# Fitting a nanobody to methyltransferase-like protein 27

This site on methyltransferase-like protein 27 from *Antennarius striatus* posed a problem of mixed chemistry. Aliphatic and aromatic side chains lay among lysines and acidic residues, spread over helices, strands and loops. A binder has to cover the greasy parts of such a surface without stripping water from charges it cannot compensate.

Target sequence: MSSVSKIVESAAVYVASLSTSSTPREKTNYYSSSAEIYETVSNVLDYRGPSLAASIISAHFSGDREAAVVLDVACGTGLVAKQLVTQGFKQIVGVDGSNAMLELSRKTGLYKDLKQCLLGEEPLSVHWGLFDVVVIVGGLTIGHVPVNVVRELFDFAKPGGYICMTTRDSCDNAEFKHALENELKQMEEECLWTCVEVTKEREWIKIKPERGYNYMTGIVYLYKKI

Starting nanobody (VHH): QVQLQESGGGLVQPGGSLRLSCAASGSIVEDYIVGWYRQDPGKGRELVALIIFEDTSAYAGSVKGRFTISRDNAKNTVYLEMSSLKPEDTAVYYCNAASLSEDIPGKSFWGQGTQVTVSS

Backbone model:
């Protein structure tokens, strides 16, 4: 599993992937420091994925945003929810496989509910109901989850609801990106959803500390459930 | 390819100080996130301190105010200055360097570890 790939998707994912704290006492002792480390790395890398995904959702969502229910998958410390709240969304449910990340998200006060789930290793619970928007930023990449996870994301969207997904556009992720795009197209051919927008963003995250920093490209996919 | 070698561990009394060094066989200063981790036998590794980019650093809460991470570009070395050591700081300490470059995808590098023992 690539640690560098996790850096370029999300600072939170990077920190979690390098830390393997396994004892309950040690995990409890490091929850607060994990938040500080995550925020420091995210700020230094100028991670724009969450704001770009929220902006694309906002450009296409025309319903009652305060009443809309959003599922934030692989929510980490709540970066996507922060952006969605600025766009008028209020009813946000978060899911992450890391209890440490969920504790950080809980402290934001942005989430109506938070649940632990190892996406791709266990099925999502059917007791959660259906969502007007399902969003995942930074979790769909090589080494994290299989591509068919997108069908679980689809299952949680209401008819007419939106599914927003991101992946990085980098050489090491090329095989995953192609497989992902094939699955998204196959689901269109099955008449499950329709493509609303696919946007390539050249300033996704900083990838090198040089004079005149470079950026990696990311892709945002927005689909609407039929 | 980067190889990392930790040194500076040892036996020290509570309240004492140690300086750990992580020497690299290649440039690690400007193109890498460098972290110190620690591990008890049979347990996972825990992040202790991290240094990134323009000397931005972050620390685990249990060591904040007692440990300082720094780097020396000329020696291609990252340091962990440990003071006010406690018995719970006893562990094998590992250095990790993770590349931020697309040219070396999926690579982070670990050292062999250095033992720190704090006992009276």
């Amino acid at each position: 599993m690539s640690s560098v790939s996790k850096i370029v998707e999300s600072a939170a994912v990077y920190v979690a992937s390098l830390s393997t704290s396994s004892t309950p006492r040690e995990k409890t002792n490091y929850y607060s420091s994990s938040a500080e480390i995550y925020e420091t790395v995210s700020n230094v890398l100028d991670y724009r994925g969450p704001s770009l995904a929220a902006s694309i959702i906002s450009a296409h969502f025309s319903g009652d945003r305060e009443a809309a229910v959003v599922l934030d998958v692989a929510c980490g410390t709540g970066l996507v929810a922060k952006q969605l709240v600025t766009q008028g969304f209020k009813q946000i449910v978060g899911v992450d496989g890391s209890n440490a990340m969920l504790e950080l998200s809980r402290k934001t006060g942005l989430y109506k509910d938070l649940k632990q789930c190892l996406l791709g290793e266990e099925p999502l619970s059917v007791h959660w109901g259906l969502f007007d928007v399902v969003v995942i930023v930074g979790g769909l990449t090589i080494g994290h989850v299989p591509v068919n996870v997108v069908r679980e994301l689809f299952d949680f969207a209401k008819p007419g609801g939106y599914i927003c997904m991101t992946t990085r556009d980098s050489c090491d992720n090329a095989e995953f990106k192609h497989a992902l795009e094939n699955e998204l197209k196959q689901m269109e051919e099955e008449c499950l959803w329709t493509c609303v927008e696919v946007t390539k963003e050249r300033e996704w995250i900083k990838i090198k500390p040089e004079r005149g920093y470079n950026y990696m490209t990311g892709i945002v996919y927005l689909y609407k459930k039929i | 390819q980067v190889q990392l070698q930790e040194s500076g561990g040892g036996l020290v009394q509570p309240g004492g100080s140690l300086r750990l060094s992580c020497a690299a066989s290649g440039s690690i200063v400007e193109d890498y996130i460098v972290g110190w981790y620690r591990q008890d036998p049979g347990k996972g590794r825990e992040l202790v301190a991290l240094i990134i980019f323009e000397d931005t650093s972050a620390y685990a809460g249990s060591v904040k105010g007692r440990f300082t991470i720094s780097r020396d570009n000329a020696k291609n070395t990252v340091y962990l200055e440990m003071s006010s050591l406690k018995p719970e700081d006893t562990a094998v300490y590992y250095c990790n360097a993770a590349s931020l470059s697309e040219d070396i995808p999926g690579k982070s590098f670990w050292g062999q570890g250095t033992q720190v023992t704090v006992s009276s």

Every structure and binding effect here was a prediction, presumably a sensible guess, and none was measured. Numbering runs sequentially along each chain and follows no antibody scheme.

## Round 1: I104→M

The CDR3 edit I104→M left predicted affinity about where it had been. Neither the starting nanobody nor the variant could be placed reliably on the target, so there were no contacts to compare. The starting sequence was retained.

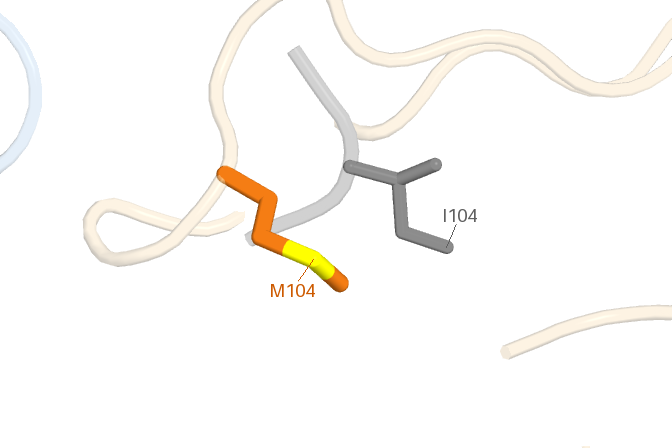
The binder's I104→M edit, with the old side chain gray and the new one orange; target residues, blue in close-ups, were too distant to be drawn. The close-ups each come from a single predicted structure, whose polar contacts are dashed; the description keeps to bonds found in a majority of the models.

## Round 2: I28→K and D31→V

Making I28→K and D31→V together in CDR1 increased predicted affinity, and both edits were carried forward. The nanobody now had a credible placement, with its V31 against target K208, while its K28 found no consistent partner.

Lysine has a long hydrocarbon stem beneath its charge, and valine can rest against it. That made V31 a plausible contributor, but neither edit was tried alone, so the credit belonged to the pair.

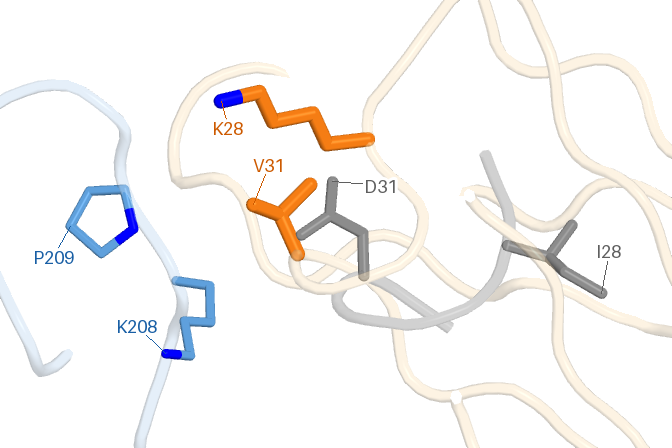
The binder edits D31→V and I28→K, with target K208 and P209.

## Round 3: L50→F

With L50→F in CDR2, predicted affinity decreased relative to the best design so far. Binder L50 had only grazed the target's helical residues I37 and V41, and the phenylalanine variant lost its well-defined placement. Light contact evidently did not guarantee room for a rigid ring. Leucine stayed.

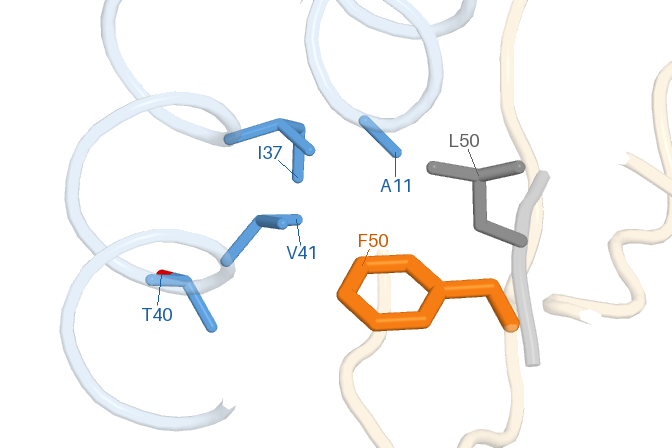
The binder's L50→F edit beside target A11, I37, T40 and V41.

## Round 4: G106→Y

Predicted affinity was essentially unchanged by G106→Y in CDR3. Where glycine had brushed target S2 and S3, tyrosine lay against both, reached target I205 and hydrogen-bonded to the backbone of target K206.

The added contacts did not explain the flat result. Perhaps losing glycine's backbone freedom offset them. The edit was not kept.

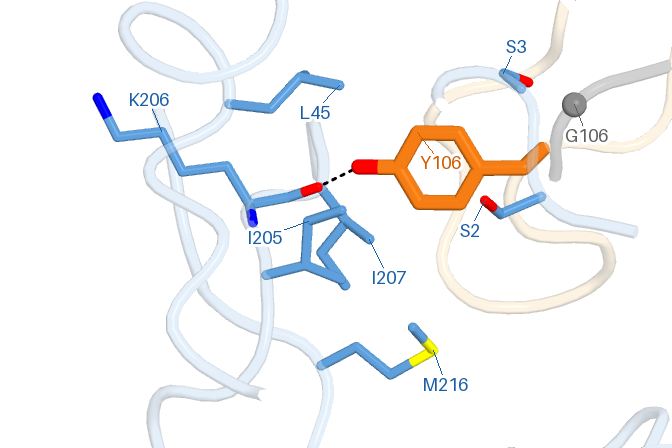
The binder's G106→Y edit with target S2, S3, I205, K206, I207 and M216.

## Round 5: L50→W

The edit L50→W in CDR2 decreased predicted affinity and was dropped. Leucine's glancing contact with target I37 and V41 gave way to a complex with no dependable geometry. Since phenylalanine had done likewise, the simplest inference was that this spot did not accommodate aromatic bulk.

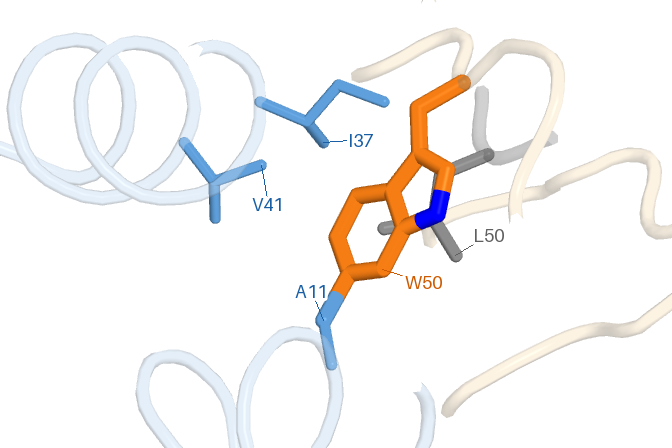
The binder's L50→W edit near target A11, I37 and V41.

## Round 6: V31→L and D103→L

Combining V31→L in CDR1 with D103→L in CDR3 decreased predicted affinity sharply. Binder V31 had rested on target K208, D103 had lacked a regular partner, and the variant could no longer be positioned with confidence.

The longer side chain may have fitted poorly at 31, or replacing aspartate may have disturbed CDR3. The round could not separate these possibilities, and both edits were discarded.

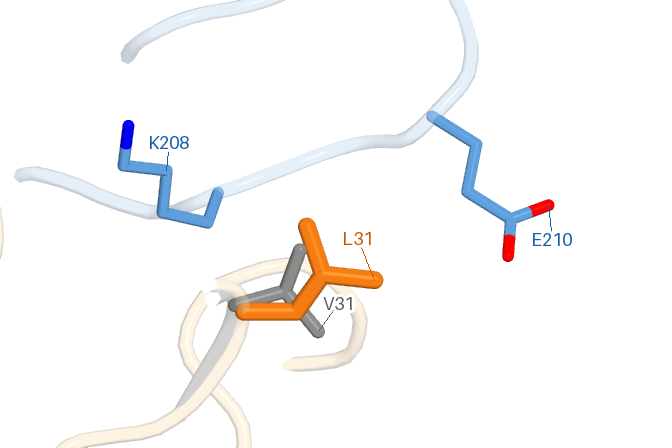
The binder's V31→L edit, overlaid on the earlier design's pose, with target K208 and E210.

## Round 7: P105→Y

Predicted affinity increased with P105→Y in CDR3, which joined the best design so far. Proline had contacted target D172 and M216. Tyrosine kept M216, exchanged D172 for target S3, I205 and I207, and hydrogen-bonded to the backbone of target K206. Elsewhere, binder L100 gained target L45 and binder E102 gained target S170, while binder L47 lost target Y14.

Tyrosine probably suited these strand residues because its ring could cover nonpolar side chains while its hydroxyl met the backbone. Similar contacts from position 106 had brought no benefit, so the ring's position in the loop, or the accompanying adjustments, seemed to matter.

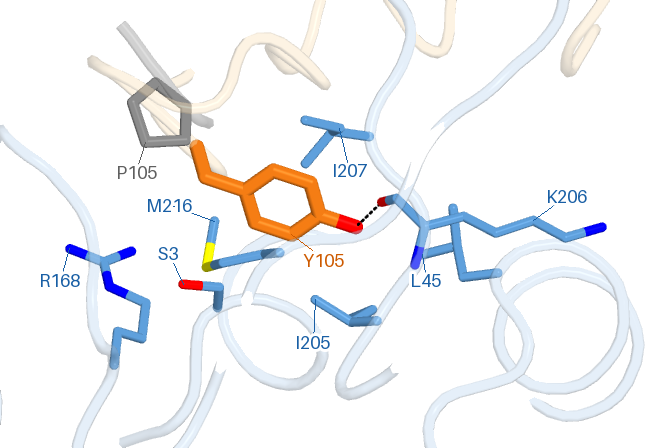
The binder's P105→Y edit among target S3, I205, K206, I207 and M216.

## Round 8: F53→L

In CDR2, F53→L increased predicted affinity and was adopted. Leucine preserved phenylalanine's contacts with target V44, L45, K206 and K208 and added target Y213, although binder A98 lost touch with target I7.

A smaller, more flexible hydrophobe may have settled more easily between the aliphatic helix residues and the lysine stems.

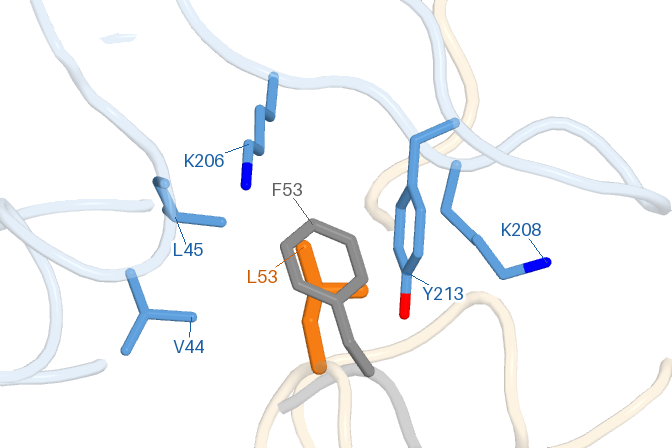
The binder's F53→L edit surrounded by target V44, L45, K206, K208 and Y213.

## Round 9: E102→V and Y105→F

The CDR3 pair E102→V and Y105→F produced a large decrease in predicted affinity. At binder position 102, valine retained target I207 but lost S170. In the best design so far, binder Y105 had hydrogen-bonded to the target K206 backbone and, through its own backbone, to target S3. Phenylalanine made neither bond and lost packing against target V4, I7 and K206, while keeping S3, I205, I207 and M216. Binder A98 regained target I7, and binder E54 lost target Y213.

The missing hydroxyl was an attractive explanation, but the edit at 102 could also have been responsible. Neither was kept.

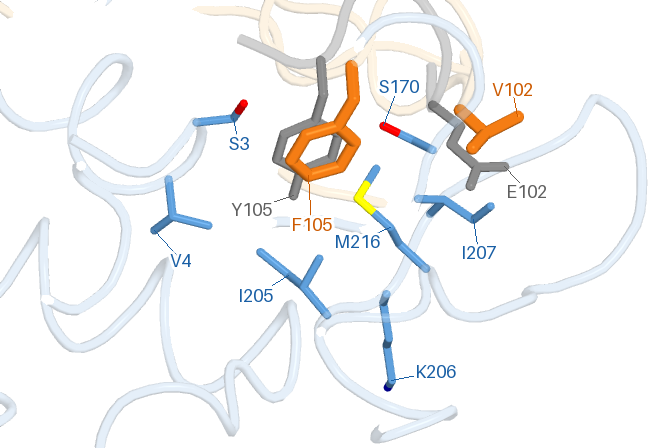
The binder edits Y105→F and E102→V, with target S3, V4, S170, I205, K206, I207 and M216.

## Round 10: L53→V and L100→F

When L53→V in CDR2 was paired with L100→F in CDR3, predicted affinity decreased steeply. Binder L53 had bridged target V44 and L45 to K206, K208 and Y213. Binder L100 had touched target L45 and K208, sharing a backbone-to-backbone hydrogen bond with the latter.

The variant had no trustworthy placement. Valine may have been too short, phenylalanine may have crowded the backbone pairing, or both. The two leucines remained.

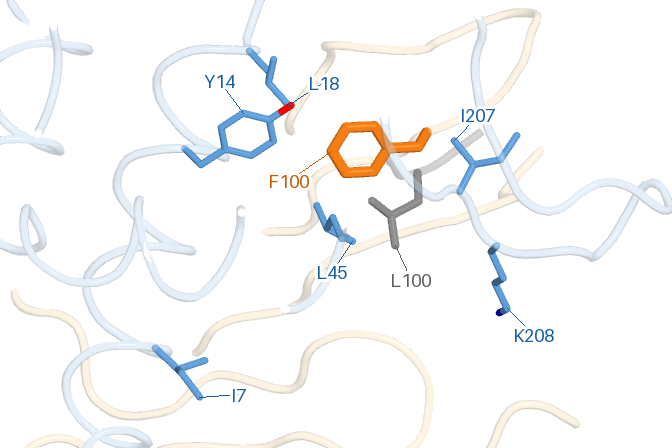
The binder's L100→F edit with target I7, Y14, L18, L45, I207 and K208.

## Round 11: L53→P

A decrease in predicted affinity followed L53→P in CDR2. Proline still touched target K208 and gained a backbone hydrogen bond to target Y213, but it gave up leucine's packing against V44, L45, K206 and Y213. Its compact ring presumably could not span the patch, and the edit was set aside.

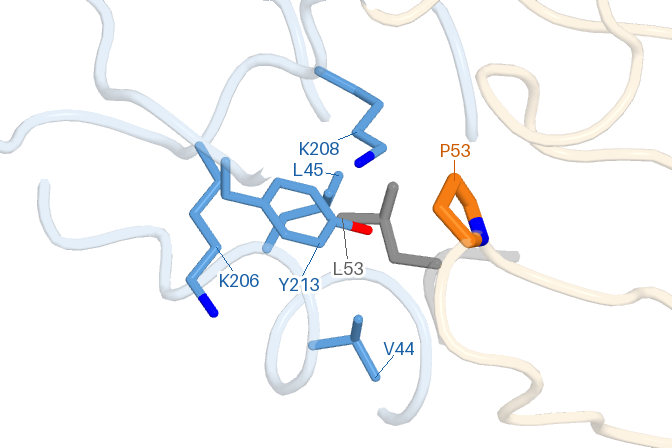
The binder's L53→P edit with target V44, L45, K206, K208 and Y213.

## Round 12: I33→D

The CDR1 edit I33→D greatly decreased predicted affinity. Isoleucine had leaned on target I7, whereas aspartate held no lasting contact. The nanobody also shifted, separating its E54 from target Y213, its L100 from target L45 and its Y105 from target S3.

Placing a carboxylate beside a hydrocarbon surface is costly, which could explain why one small contact had such wide effects. Isoleucine was retained.

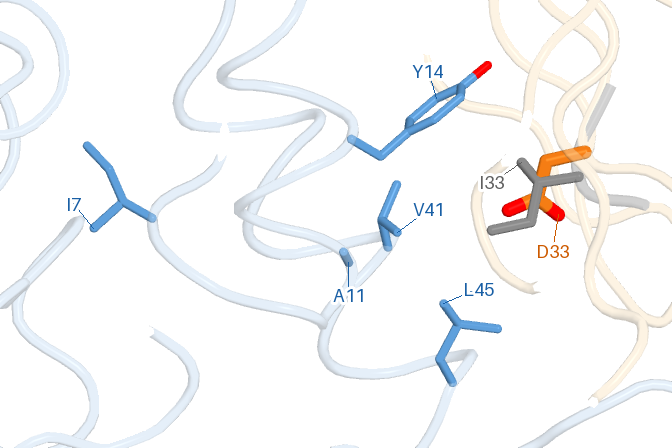
The binder's I33→D edit with target I7, A11, Y14, V41 and L45.

## Round 13: I104→P

After I104→P in CDR3, predicted affinity decreased substantially. Isoleucine had only skimmed target D172, too little to explain why the variant's placement became uncertain. Methionine had been neutral here, albeit in the starting design, so proline's restricted backbone was a likelier cause than the loss of isoleucine. The edit was rejected.

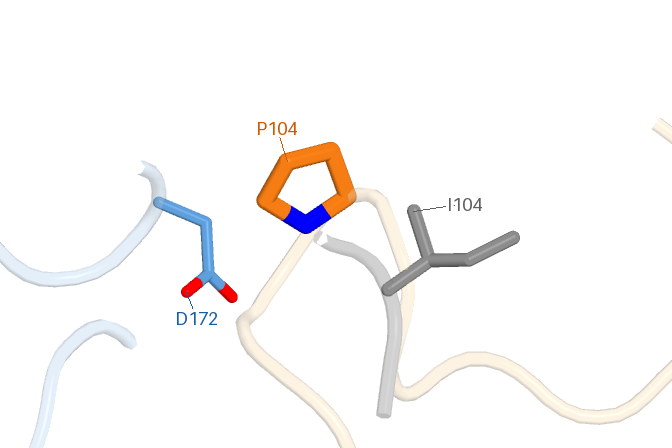
The binder's I104→P edit, superimposed on the earlier design's pose, with target D172.

## Round 14: E102→Y

Introducing E102→Y in CDR3 decreased predicted affinity by a wide margin. Glutamate had lain against target S170 and I207, while the tyrosine variant gave no convincing arrangement. A flexible stem with a polar tip may have suited this mixed surface better than a ring, a reading also compatible with the valine result in round 9. Glutamate stayed.

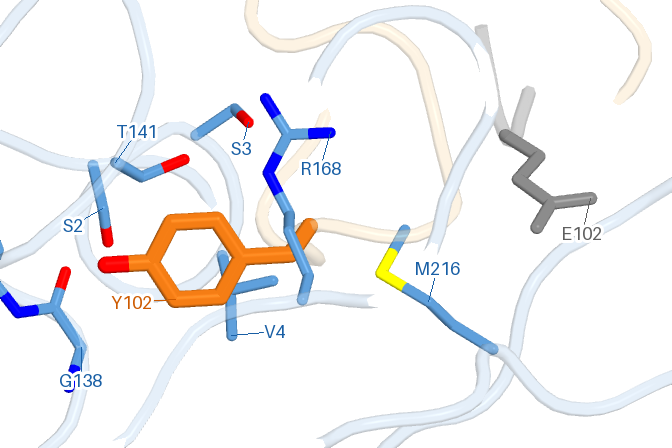
The binder's E102→Y edit, laid onto the earlier design's pose, with target S2, S3, V4, T141, R168 and M216.

## Round 15: S101→D and Y105→Q

Together, S101→D and Y105→Q in CDR3 strongly decreased predicted affinity, and neither was carried forward. Binder S101 had been at the fringe of target K208, while Y105 had linked the target's N-terminal helix to its strands. The variant's position on the target was unresolved.

Glutamine can hydrogen-bond but lacks a ring's broad face, and aspartate added charge beside the binder's acidic E102 and D103. Either could have done the damage.

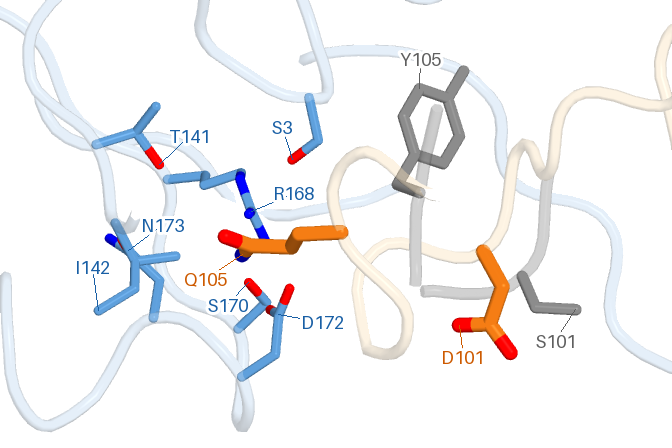
The binder edits Y105→Q and S101→D, overlaid on the earlier design's pose, with target S3, T141, R168, S170 and D172.

## The resulting design

The overall best design came from round 8 and carried I28→K, D31→V, F53→L and P105→Y. Its predicted affinity was far above that of the start, although confidence in the modelled interface was only moderate.

Final sequence: QVQLQESGGGLVQPGGSLRLSCAASGSKVEVYIVGWYRQDPGKGRELVALIILEDTSAYAGSVKGRFTISRDNAKNTVYLEMSSLKPEDTAVYYCNAASLSEDIYGKSFWGQGTQVTVSS

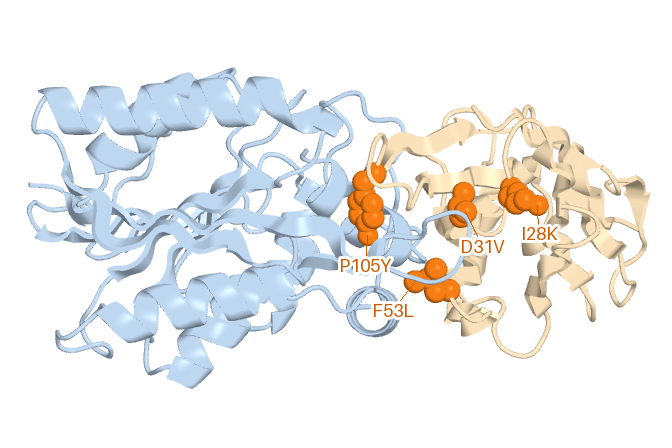
The whole final complex, with the target pale blue, the binder pale orange and the side chains that differ from the start as orange spheres.

## What this target wanted from a binder

The predictions favored tyrosine at binder position 105, covering target S3, V4, I7, I205, I207 and M216 while hydrogen-bonding to the K206 backbone. At 53 they preferred leucine to phenylalanine or proline for spanning target V44, L45, K206, K208 and Y213. Binder V31 and L100 flanked target K208, with V31 also reaching E210 and L100 pairing with the K208 backbone.

Supporting contacts were mostly aliphatic: binder I33 met target I7, framework L47 met target Y14 and I37, and binder L50, I52, T56 and A58 lined the helix bearing target I37, V41 and V44. Binder E102 lay against target S170 and I207, and binder E54 against target Y213. Several of these positions were never varied, so their ideal side chains remained unknown.

The predictions disfavored aromatics at binder position 50, tyrosine at 102, aspartate at 33 and proline at 53 or 104. Replacing V31, L100 or Y105 also looked risky, though only paired edits supported that warning. Overall, they favored moderately sized hydrophobes around one well-placed tyrosine, and extra bulk or contacts alone were not enough.